Client: My target is a radical SAM protein from unclassified Eubacteriales, possibly just one domain of it: MDNICKNYEKCPIYNETLKEMPSTASYYKKHFCEAGDEGCKKCKRYLVKDKAGKCPERLLPNDSREVDTIIKEHNL

My starting design is an 88-residue minibinder: SKKSKKSRLLKALERLFRKYMRAIRKAAKKGDKKGVKKIADAAAEAFQDALEENEDLADDEEVIQLFLEALQAIQDIIQKVLKKDDDD

How does it sit?

Consultant: Every structure and binding outcome here is computed, not measured. On binder helix 2, K37, D41, A44 and Q48 lie along the target's E20 to Y27. On helix 3, F67, L68 and L71 meet the target's aromatic patch of Y27, Y28 and F32, while Q72 and Q75 reach its loop residues N62 and L60.

Client: Binder K37 forms a salt bridge with target E20 and rests against M21. Does K37N weaken or strengthen the grip?

Consultant: Neither: the predicted grip is essentially unchanged. Asparagine keeps the M21 contact without the salt bridge, suggesting that the charge pair matters little. The starting sequence remains the working design.

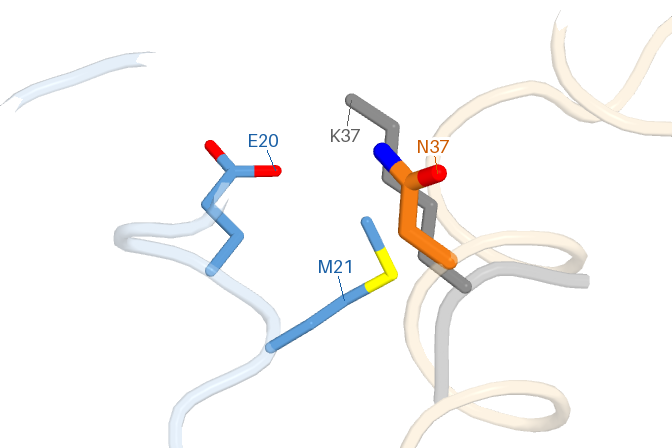
K37N beside target E20 and M21, with the old side chain gray, the new one orange and target residues blue. Here and below, any dashes link polar atoms that lie close in one sampled model; the description keeps to bonds found in a majority of the models.

Client: Evaluate L68I with K83A. L68 contacts target Y27 and F32, and K83 sits near the like-charged R58.

Consultant: There is no discernible effect on predicted affinity, so neither is kept. I68 only grazes Y27, and A83 has no steady partner. Lost packing and relieved repulsion might cancel.

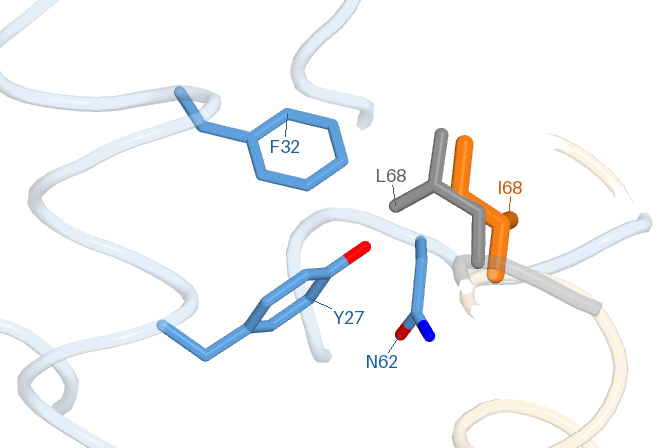
L68I with target Y27, F32 and N62.

Client: Can I order D41T with Q79S without losing binding? D41 lies against target M21, P22 and S23 and hydrogen-bonds to S23 and T24; Q79 skims R58 and L60.

Consultant: No, predicted binding drops, and no reliable pose emerges. I suspect the loss of aspartate's hydrogen bonds, but this pair cannot separate the substitutions.

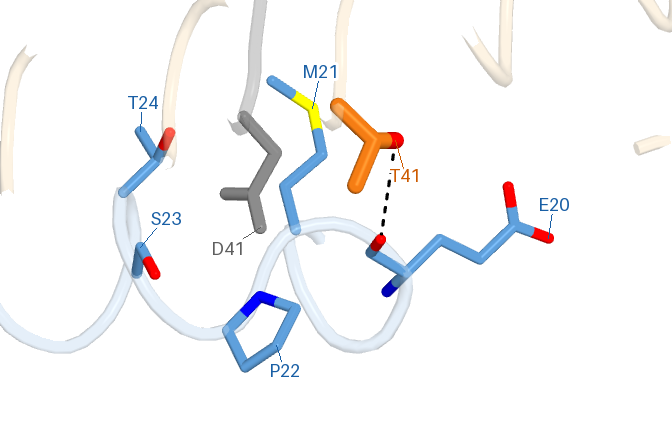
D41T with target E20 through T24.

Client: Q72 rests against target N62. What does Q72K do to the grip?

Consultant: It strengthens it greatly in the prediction, and this becomes the working design. Lysine spans target N62, D63 and S64, and binder L71 and Q75 gain contacts with T24 and M21. A long, positive side chain plausibly suits this polar loop with its acidic D63.

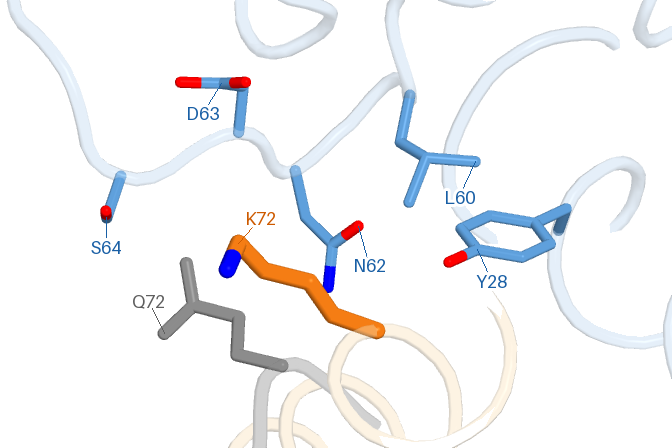
Q72K with target N62, D63 and S64.

Client: Evaluate L71Y with Q75L. L71 sits against target T24, Y27 and Y28, and Q75 against M21 and L60.

Consultant: Predicted affinity falls sharply. Y71 retains only Y27, L75 moves to Y27 and Y28, and binder D41 loses a hydrogen bond to S23. Tyrosine may be too bulky here, though either substitution could cause the shift.

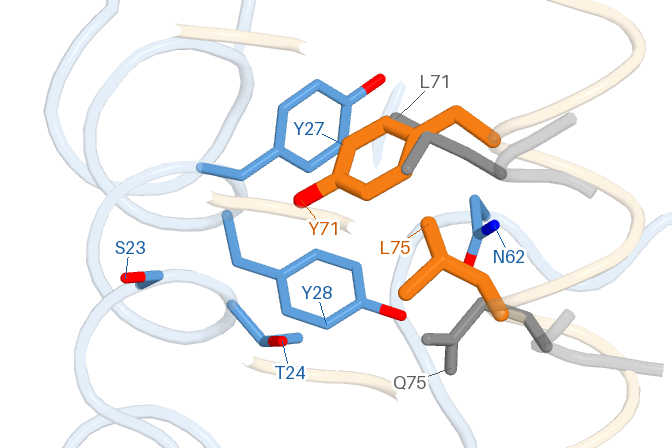
L71Y and Q75L near target T24, Y27 and Y28, with the old binder laid onto the new pose.

Client: Is L68F with K72F safe to order? L68 contacts target Y27 and F32, its backbone hydrogen-bonding to N62, and K72 covers N62 to S64.

Consultant: No, binding is expected to drop steeply, and the placement becomes uncertain. A ring at 68 may crowd the target's aromatics, while one at 72 gives up the charge beside D63. Their shares are unknown.

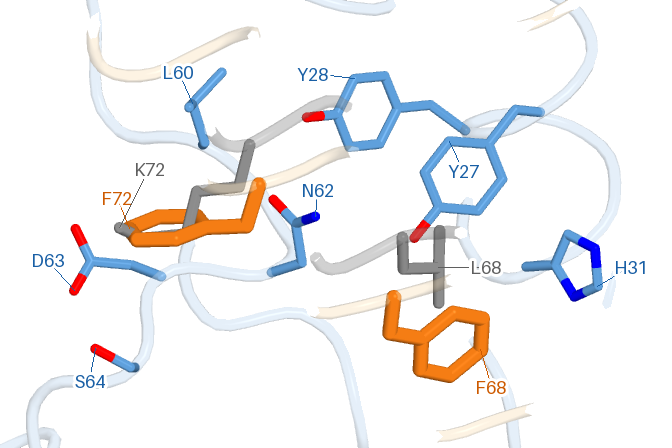
L68F and K72F with target Y27, Y28 and N62 through S64.

Client: Does L68R, replacing that same leucine against Y27 and F32, weaken or strengthen the grip?

Consultant: It weakens the modelled grip severely. Arginine leaves the rings for target N62, and binder I64 and L71 lose their contacts with H31 and T24. The aromatic patch probably prefers a nonpolar partner.

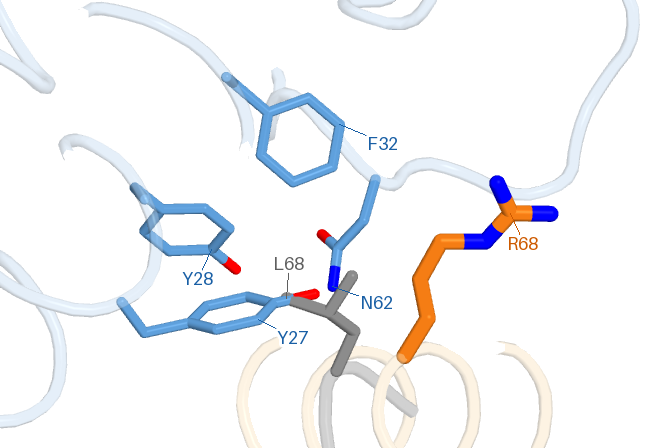
L68R with target Y27, Y28, F32 and N62.

Client: Evaluate Q75S with D76H. Q75 contacts target M21 and L60, while D76 only brushes L60.

Consultant: Computed affinity decreases greatly. S75 hydrogen-bonds to target Y28 and N62 but gives up both earlier contacts, and H76 just grazes S64. Glutamine's reach may matter more than the new bonds, although D76H could contribute.

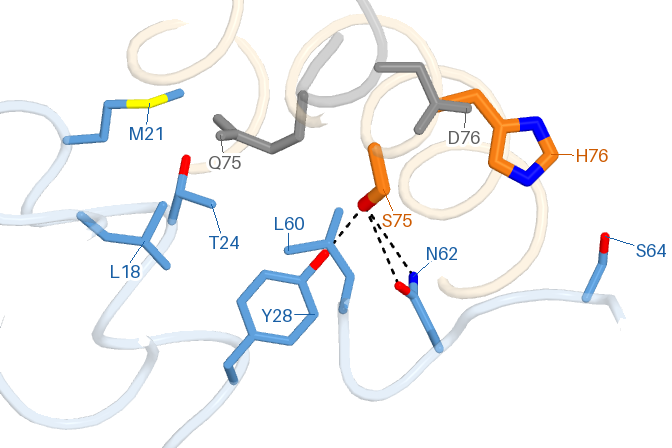
Q75S and D76H with target M21, Y28, L60, N62 and S64.

Client: A40 lightly touches target M21 and T24. Can I order A40T without losing binding?

Consultant: No, a large loss is predicted. Threonine settles against M21, but binder D41 loses a hydrogen bond to S23 and K72 loses N62. The larger, branched side chain may nudge the partners apart.

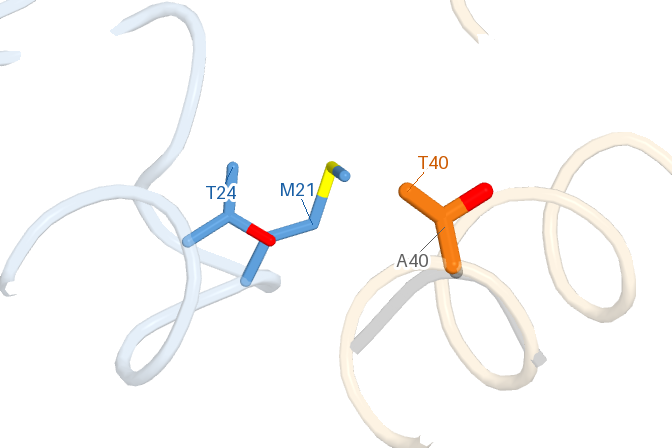
A40T with target M21 and T24.

Client: E45 skims target S23, and F67 lies against Y27. How does the grip respond to E45N with F67Y?

Consultant: The predicted grip weakens. N45 gains a hydrogen bond to S23 as binder Q48 loses its own to that residue's backbone, and Y67 stays on Y27. That exchange doesn't clearly explain the decline.

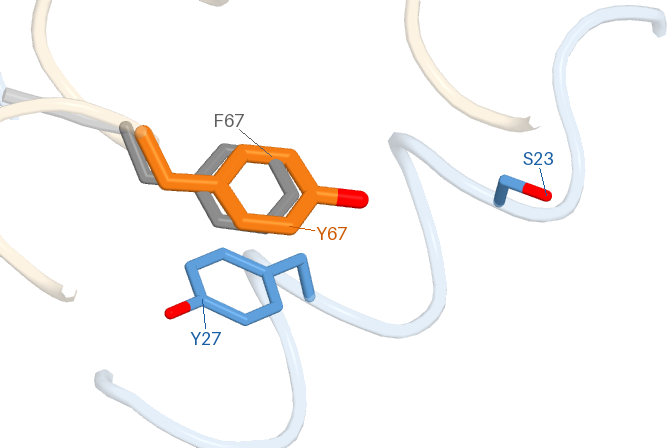
F67Y with target S23 and Y27.

Client: Evaluate D41T alone. The aspartate hugs target M21 to S23 and hydrogen-bonds to the backbone and side chains of S23 and T24.

Consultant: Predicted affinity decreases sharply, with no dependable pose, so this substitution suffices for a loss. The carboxylate probably caps the start of the target helix, accepting bonds from exposed backbone NH groups, which short, neutral threonine would do poorly.

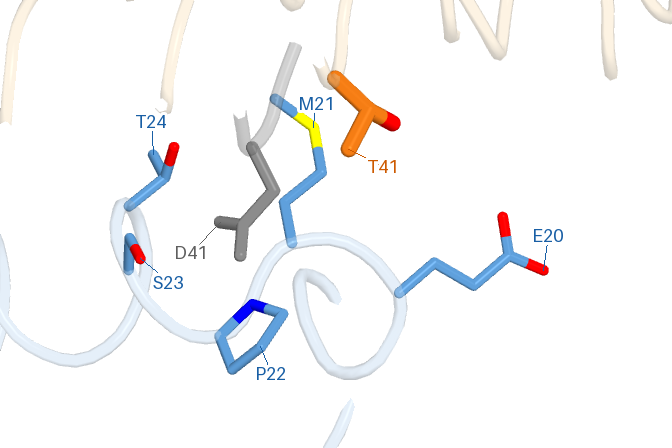
D41T with target M21, P22, S23 and T24.

Client: L82 makes only glancing contact with target R58. Can I safely order L82W?

Consultant: No, expect much weaker binding. Tryptophan reaches target T17 and R58, but binder K37, L71 and K72 lose contacts with E20, T24 and N62. Accommodating so large a ring at the edge may disturb the center.

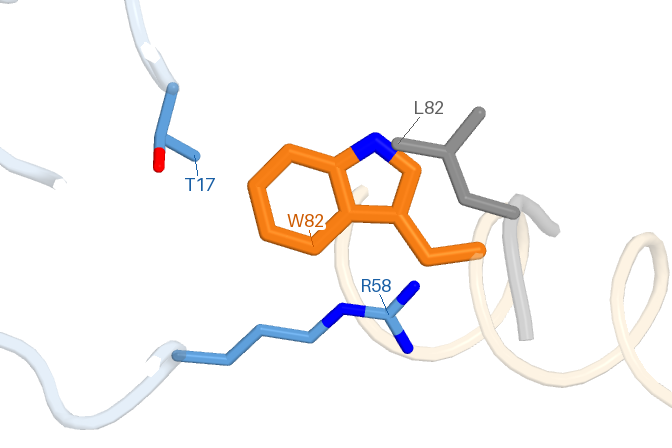
L82W with target T17 and R58.

Client: Does K37E with L82F weaken or strengthen the grip? K37 contacts target E20 and M21, salt-bridging the former, and L82 grazes R58.

Consultant: It strengthens the predicted grip substantially, and both enter the working design. E37 still meets E20 and M21 without the salt bridge, and F82 still only grazes R58. The contacts don't explain the gain, and neither substitution can be credited alone.

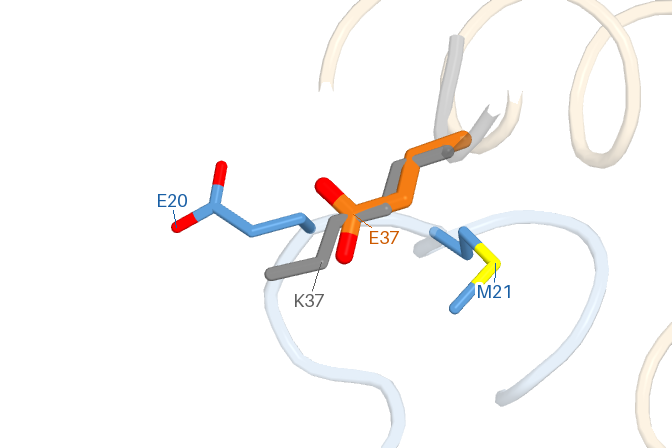
K37E with target E20 and M21.

Client: Evaluate L68A. The leucine now touches target Y27, Y28 and F32, with its backbone bonded to N62.

Consultant: Modelled affinity drops steeply. Alanine keeps only the backbone bond, and binder I64, L71 and K72 each lose a contact. It is presumably too small to fill the space among the rings.

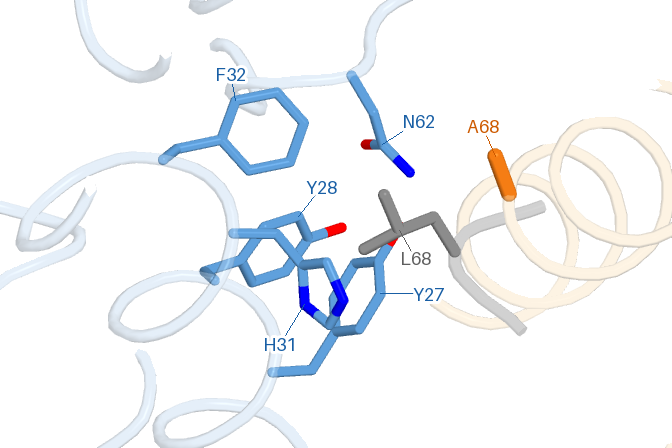
L68A with target Y27, Y28, F32 and N62.

Client: K83 now just brushes target R58. Can I order K83Y without losing binding?

Consultant: Yes, binding is predicted to improve, and K83Y joins the working design. Tyrosine lies against R58, plausibly replacing a like charge with a ring that arginine can lean on.

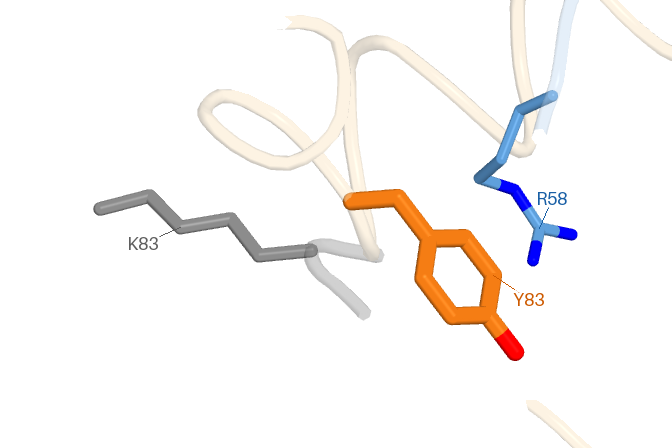
K83Y with target R58.

Client: E45 has only a light contact with target S23. Does E45K weaken or strengthen the grip?

Consultant: Neither, by prediction, so E45 stays. Lysine touches S23 just as lightly, suggesting that charge matters little here.

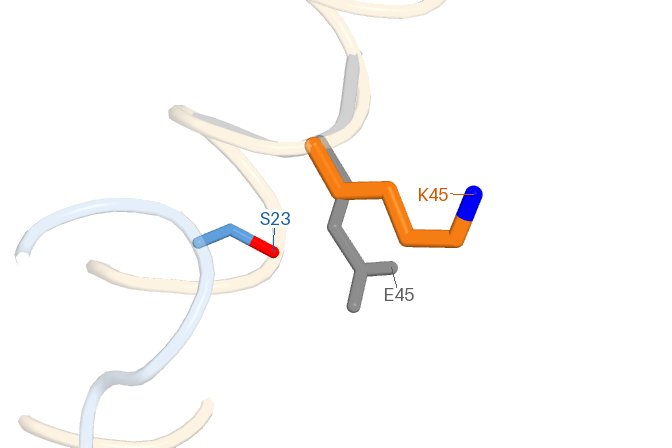
E45K with target S23.

Client: Which design is best overall?

Consultant: The one with K37E, Q72K, L82F and K83Y, which has a confidently modelled interface and far better predicted binding than the start: SKKSKKSRLLKALERLFRKYMRAIRKAAKKGDKKGVEKIADAAAEAFQDALEENEDLADDEEVIQLFLEALKAIQDIIQKVFYKDDDD

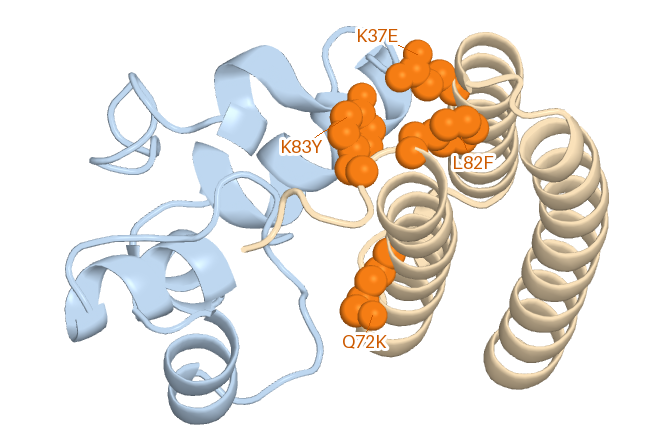
The whole final complex, with the target pale blue, the binder pale orange and side chains that differ from the start as orange spheres.

Client: What does this target want from a binder?

Consultant: The predictions favor aspartate at binder position 41 to hydrogen-bond with target S23 and T24, beside a small alanine at 40. They favor leucine at 68 against Y27, Y28 and F32, lysine at 72 along N62 to S64, and tyrosine at 83 against R58. L71 on the target's tyrosines and Q75 between M21 and L60 look worth keeping, though they change only in paired designs. E37 and F82 are supported only together, and the salt bridge to E20 appears dispensable.

The predictions argue against threonine at 40 or 41, arginine or alanine at 68, and tryptophan at 82. A new contact is unlikely to pay if it disturbs the existing ones.